# Side-chain requirements for a minibinder against a Geovibrio DUF4410 protein

The site on this DUF4410 domain-containing protein from Geovibrio poses a mixed chemical problem. Its exposed isoleucine and leucine side chains lie among polar loops and charged groups, so a binder must cover nonpolar surface while replacing the hydrogen bonds that nearby groups would make with water. The candidate is a helical minibinder of 83 residues. All structures here are computed, and every statement about binding rests on a prediction rather than a measurement.

Target sequence: MFKSLRGGLTALILTFFVISGCGYKIAGLEERANYTLSINSVYNMSSEPDLEREIEDVAVNFFSGRSALGDNGKSRYIADLRLRKLNFESRIVTKTGQTGTSSVTCELEIIIHDRTGKEVFTGNFSGRTVYDLTSDIGTNKRNRTDAINYVIKQSLTDFYHAFRP

Starting binder: SPMTAAEYSKLYADNIEELGKKYSDEDIEWYLEVQKLFIEALKESVEEDEDGDEDLKEELKENEEEYEYFKKKFEEYKKEKAQ

Structure prediction before any mutation:
Amino acid sequence: MFKSLRGGLTALILTFFVISGCGYKIAGLEERANYTLSINSVYNMSSEPDLEREIEDVAVNFFSGRSALGDNGKSRYIADLRLRKLNFESRIVTKTGQTGTSSVTCELEIIIHDRTGKEVFTGNFSGRTVYDLTSDIGTNKRNRTDAINYVIKQSLTDFYHAFRP
Amino acid sequence: SPMTAAEYSKLYADNIEELGKKYSDEDIEWYLEVQKLFIEALKESVEEDEDGDEDLKEELKENEEEYEYFKKKFEEYKKEKAQ
Repeated sequence: MFKSLRGGLTALILTFFVISGCGYKIAGLEERANYTLSINSVYNMSSEPDLEREIEDVAVNFFSGRSALGDNGKSRYIADLRLRKLNFESRIVTKTGQTGTSSVTCELEIIIHDRTGKEVFTGNFSGRTVYDLTSDIGTNKRNRTDAINYVIKQSLTDFYHAFRP
Repeated sequence: SPMTAAEYSKLYADNIEELGKKYSDEDIEWYLEVQKLFIEALKESVEEDEDGDEDLKEELKENEEEYEYFKKKFEEYKKEKAQ
């Protein structure tokens, strides 16, 4: 009696997993954009200094990798990026106080205009990750920098999926 | 073998001018904040230890001493470069 029910449930679960896999990107194949944009401005409202270049570099690499970065003056859209928040929260995870973690979160506002100057999209996107704290200043600095870049990239990824002109 | 937190602090303090050439004041200040967090966690471990582990107490003492030494060297370095 239950074998028939178990067989039906198993098939349903497998079907659900297959359906949930629709829209999953195959590793190494990225969706190409149907538009181009140029980055007009980057504004850092956080207390972390000198991030404007870093944000621009992450965004340039992100949109170039999707064939979405356009020439100055020729792109279909113009983007303004505003880092509204960048927050850190740290915890020590070992009894000896030798290692810990920090959580970093960001909020990135992205405003899109067309060539006529009309605002066609605005959104706020967030990113979050954790990174290790150690007693090595160089490792800590690299981990912090990498974590900041990662959360900016997460925010851009969410923008990319939301902005479907 | 990997260096301890106290060994890193001593190394950096003994070489504060070289460290200051490689890292900004903000980088070094953030490092100090991280070491302070490690020390506070170590204090909690010492207080919670029912057996009164003398090795753990000695580790805490060493970390506190090297932290204060590094902090002193960094403050001296900042004063010297501001002249």

Each mutant is made from, and compared with, the working design, meaning the best one so far. Substitutions are always in the binder.

## The surface around target Ile137

The first mutant has aspartate in place of Tyr8 and glutamate in place of Tyr23, and it ranks far lower. In the starting design, Tyr8 rests against target Ser135 and Asp136, while Tyr23 covers target Ile137, Gly138 and Lys141. The mutant yields no reliable complex, so its contacts cannot be read. Losing both rings probably uncovers this surface, but the two effects cannot be separated.

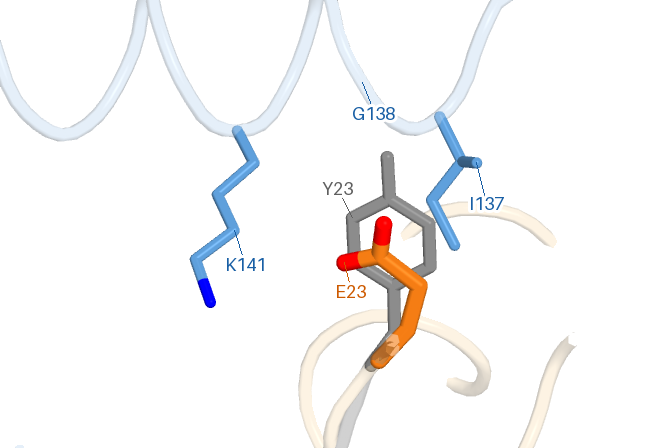
Glutamate (orange) in place of Tyr23 (gray), overlaid on the earlier pose beside target Ile137, Gly138 and Lys141 (blue). Dashes in these pictures mark polar contacts in a single prediction; the text goes by what most predictions agree on, which may be fewer bonds.

With asparagine in place of Tyr8 and valine in place of Tyr12, predicted affinity falls sharply. Tyr12, on helix 1, lies against target Ile137 and hydrogen bonds to both its backbone and target Asp136. Valine's side chain can form neither bond, and asparagine offers less surface than a ring. Either loss could explain why no dependable binding arrangement emerges.

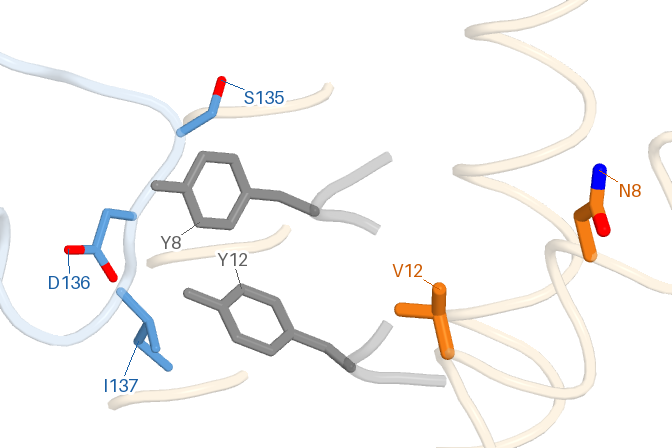
Asparagine in place of Tyr8 and valine in place of Tyr12, overlaid on the earlier pose near target Ser135, Asp136 and Ile137.

Lysine in place of Leu19 also ranks far lower. This helix 2 leucine only grazes target Ile137, too little contact to explain why the mutant cannot be placed with confidence. One inference is that Leu19 supports the binder's own fold, where a charge would be costly.

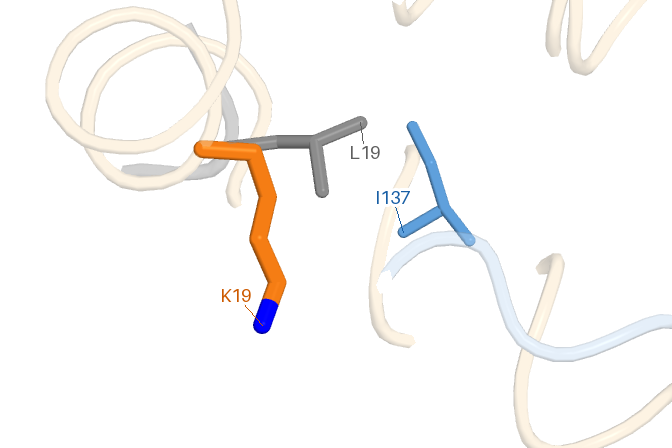
Lysine in place of Leu19, overlaid on the earlier pose near target Ile137.

Combining aspartate in place of Tyr8 with histidine in place of Glu59 brings a large fall in predicted affinity. The substitutions remove the ring beside target Ser135 and Asp136 and the helix 4 carboxylate that hydrogen bonds to target Gln98. The resulting pose is uncertain. Every mutant lacking Tyr8 fares badly, which suggests that the ring matters, although each carries another substitution.

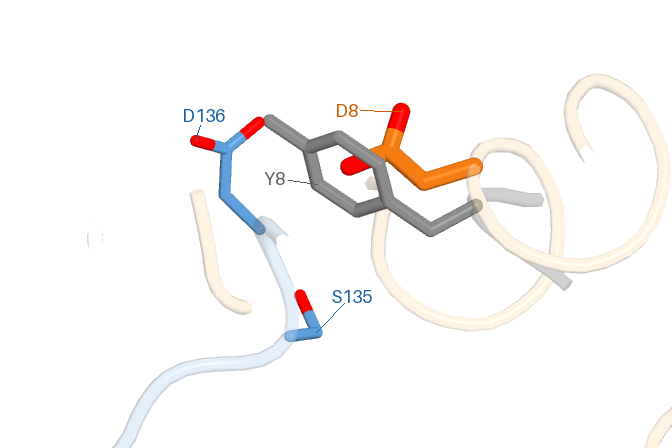
Aspartate in place of Tyr8, with target Ser135 and Asp136.

A mutant with only lysine in place of Tyr23 ranks far below the working design. It too lacks a credible pose. Lysine might be repelled by target Lys141, but the mutant with glutamate here fared badly as well. The explanation that fits both is that Ile137 and Gly138 need the broad cover of the tyrosine ring.

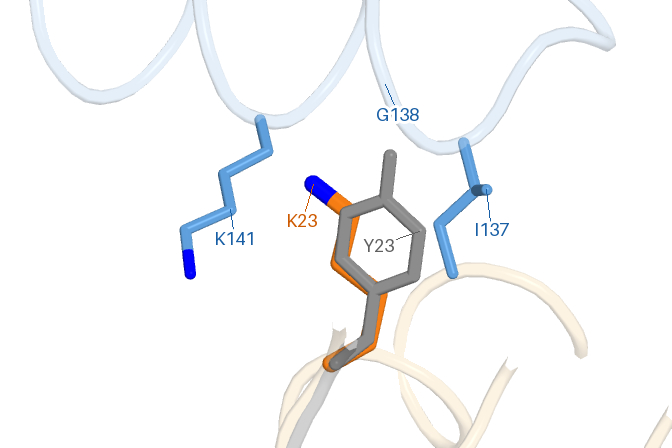
Lysine in place of Tyr23, overlaid on the earlier pose with target Ile137, Gly138 and Lys141.

## Helix 1 and the margins of the site

Leucine in place of Ser9 raises predicted affinity, and this mutant becomes the working design. Neither residue makes steady contact with the target, but binder Gln35 gains a hydrogen bond to the backbone of target Thr134. The benefit therefore seems indirect. Leucine favors helices more than serine does and may steady helix 1.

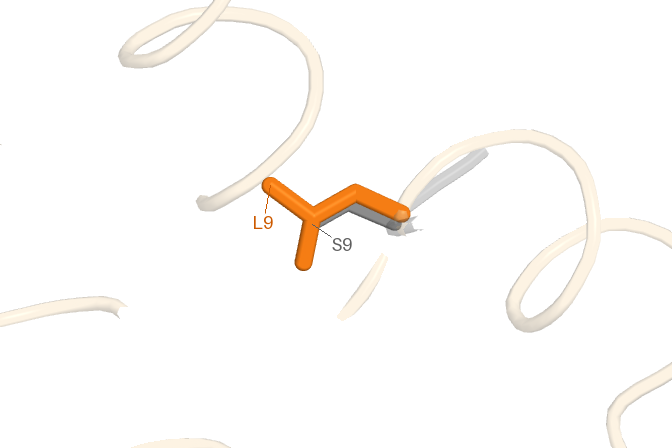
Leucine in place of Ser9, with no target residue close enough to be drawn.

Glutamine in place of Thr4, together with leucine in place of Ala41, ranks lower. Position 4 brushes target Gln98 both before and after, and position 41, on helix 3, stays against target Ile92. These contacts do not explain the decline. Leucine may crowd a space that suits alanine, but it is not tested alone.

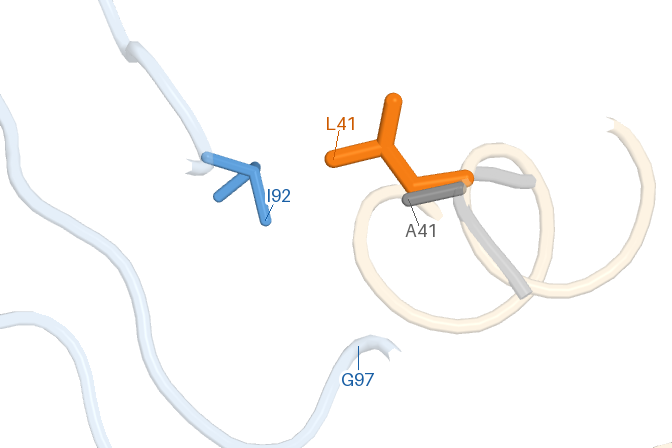
Leucine in place of Ala41, with target Ile92 and Gly97.

Predicted affinity drops steeply with arginine in place of Tyr12. Arginine could in principle pair with target Asp136, yet no trustworthy complex results. Taken with the valine mutant, this suggests that the position needs tyrosine's particular geometry, with a rigid ring against Ile137 and a hydroxyl held where it can hydrogen bond.

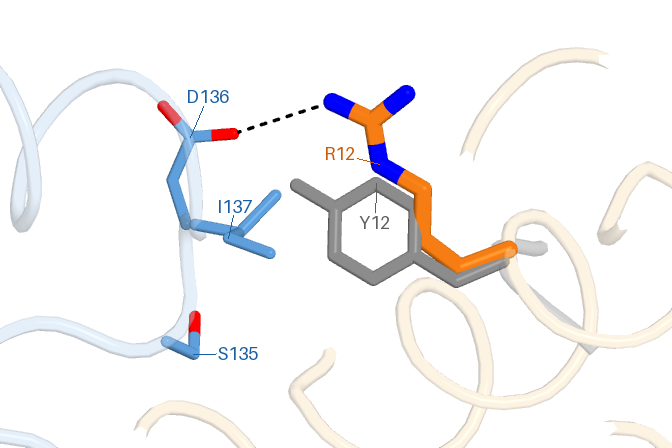
Arginine in place of Tyr12, with target Ser135, Asp136 and Ile137.

## Helix 3 along the target's loops

Aspartate in place of both Glu26 and Ser45 leaves the ranking about level. Position 26 remains at the fringe of target Pro49. Ser45 hydrogen bonds to the backbone of target Lys95, whereas Asp45 bonds to target Thr94, and binder Leu42 loses contact with target Thr96. This edge appears to tolerate an exchange of polar partners. The substitutions are not kept.

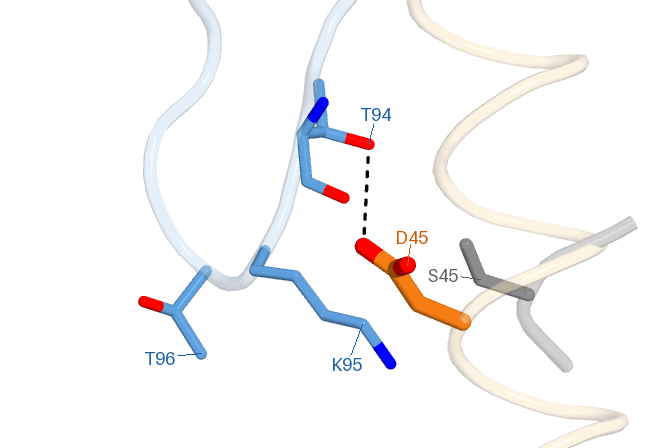
Aspartate in place of Ser45, with target Thr94, Lys95 and Thr96.

With phenylalanine in place of Tyr31, the design ranks lower. Tyr31 hydrogen bonds to the backbone of target Ser135 and lies against Ser135 and Ile137. Phenylalanine, which lacks only the hydroxyl, keeps just the Ile137 contact. Binder Gln35 moves its hydrogen bond from target Thr134 to Ser135, and binder Ser45 settles against target Lys95, but these shifts do not compensate. The hydroxyl probably anchors the Ser135 loop.

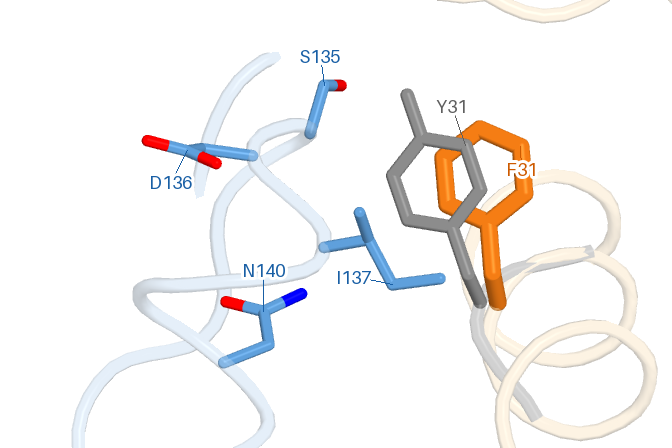
Phenylalanine in place of Tyr31, with target Ser135, Asp136, Ile137 and Asn140.

Phenylalanine in place of Leu42 makes little difference to predicted affinity. Both side chains meet target Thr96, and binder Ser45 gains contact with target Lys95. The small threonine seems to offer little more surface for a ring to bury. Leucine stays.

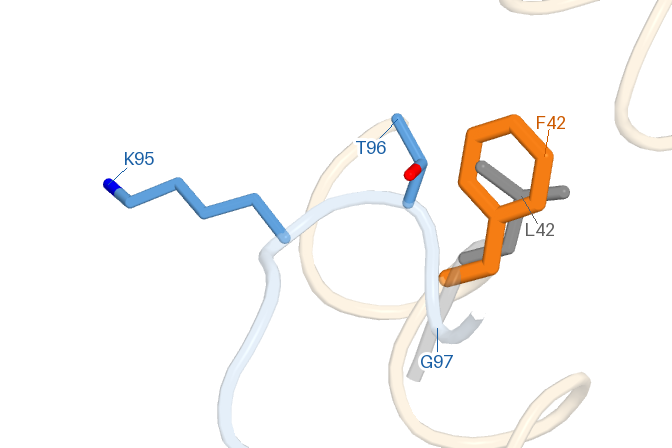
Phenylalanine in place of Leu42, with target Lys95, Thr96 and Gly97.

Predicted affinity falls when isoleucine stands in place of both Tyr31 and Leu37. Ile31 still touches target Ser135 and Ile137 but loses the backbone hydrogen bond. Ile37 gives up leucine's contact with target Ile92 and only skims target Ser90 and Val93. In the binder, Tyr12 gains a bond to the Ser135 backbone, Gln35 again switches from Thr134 to Ser135, and Ser45 meets Lys95. The result agrees with a role for the Tyr31 hydroxyl, though the poorer fit at position 37 may contribute.

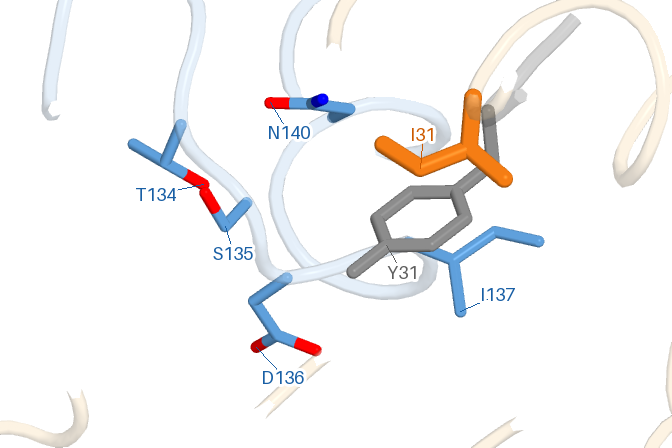
Isoleucine in place of Tyr31, with target Thr134, Ser135, Asp136, Ile137 and Asn140.

## The surfaces near target Arg144 and Ile92

Arginine in place of Trp30 ranks higher and is carried forward. The helix 3 tryptophan lies against target Tyr131, Leu133, Asn140 and Arg144. Arginine retains only the Arg144 contact, which brings like charges close, but forms a salt bridge with target Glu48. That pairing apparently outweighs both the repulsion and the lost surface, perhaps because nearby water screens the positive charges.

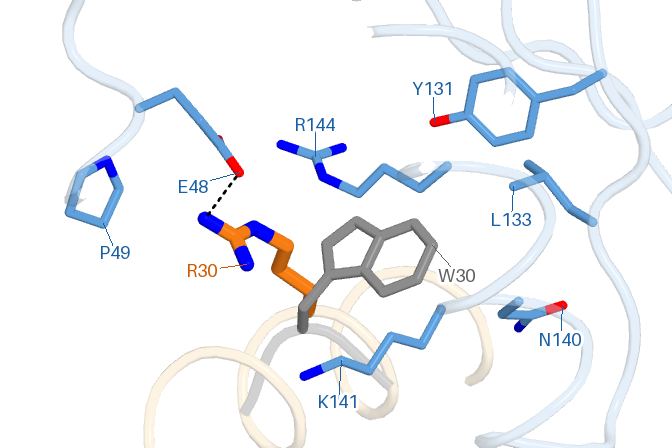
Arginine in place of Trp30, with target Glu48, Tyr131, Leu133, Asn140 and Arg144.

Predicted affinity rises with methionine in place of Leu37 and lysine in place of Leu56, giving a new working design. The longer, unbranched methionine keeps target Ile92 and reaches along the strand to Ser90 and Arg91. On helix 4, Lys56 meets target Thr96, where leucine had no stable contact. Binder Phe38 also gains target Gly100, while binder Ala41 touches target Lys95 and Leu42 forms a backbone-to-backbone hydrogen bond with it. Helix 3 seems to seat more closely, but neither substitution can be credited alone.

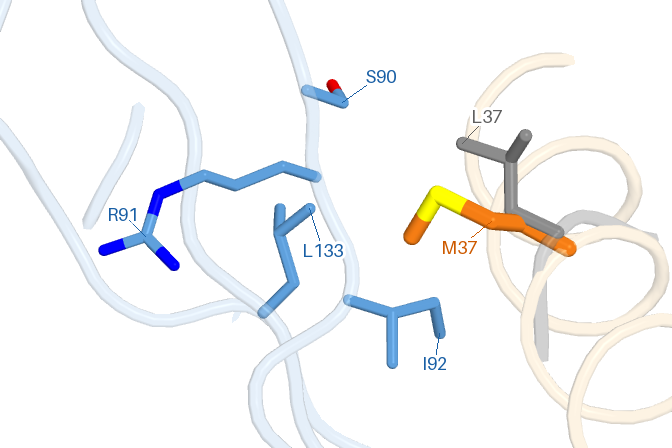
Methionine in place of Leu37, with target Ser90, Arg91, Ile92 and Leu133.

Tryptophan in place of Arg30, paired with histidine in place of Lys56, ranks lower. Tryptophan recovers its earlier contacts but forfeits the salt bridge to target Glu48, and histidine no longer holds target Thr96. Binder Met37 loses target Arg91, Ala41 loses Lys95, and Phe38 trades Gly100 for Gly97. The outcome fits the earlier preference for arginine, although histidine may share responsibility. Arg30 and Lys56 remain.

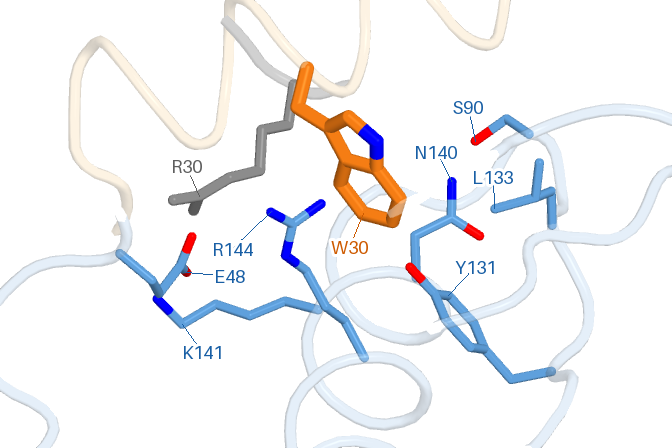
Tryptophan in place of Arg30, with target Glu48, Tyr131, Leu133, Asn140 and Arg144.

## The complex as a whole

The best design carries Leu9, Arg30, Met37 and Lys56. It ranks far higher than the starting binder, and its interface is predicted with confidence.

Final binder: SPMTAAEYLKLYADNIEELGKKYSDEDIERYLEVQKMFIEALKESVEEDEDGDEDKKEELKENEEEYEYFKKKFEEYKKEKAQ

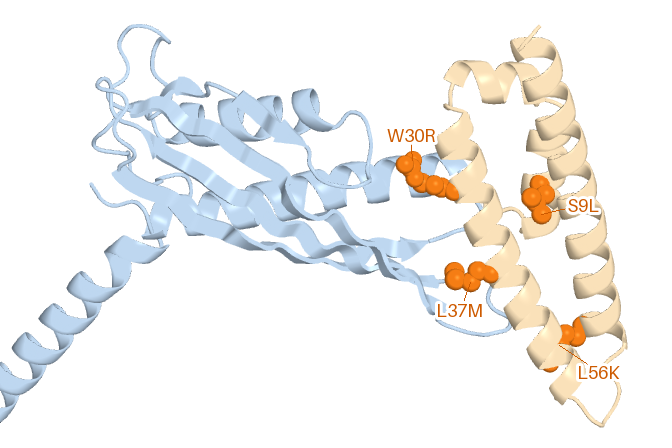
The final complex, with the target in pale blue, the binder in pale orange and the side chains that differ from the start as orange spheres.

## What the target asks of a binder

The predictions favor tyrosines at binder positions 8, 12, 23 and 31, covering the target from Ser135 to Lys141, with hydrogen bonds from Tyr12 and Tyr31. Single substitutions support this at 12, 23 and 31, while the evidence for position 8 comes only from paired changes.

Along helix 3, they favor arginine at 30 to reach target Glu48 and nonpolar side chains over target Ile92 and Leu133. Met37, favored in combination with Lys56, serves here alongside Ala41 and the untested Val34 and Phe38. Binder Asp27, also untested, pairs with target Lys141, and binder Glu44 and Glu48 pair with target Lys95. Away from the contact surface, leucine is preferred to serine at 9.

The predictions argue against charged replacements for Tyr12, Leu19 or Tyr23, and against removing the Tyr31 hydroxyl. Extra bulk at 41 and isoleucine at 37 are suspect, though neither is isolated. A ring at 42, or aspartates at 26 and 45 together, brings no clear predicted gain.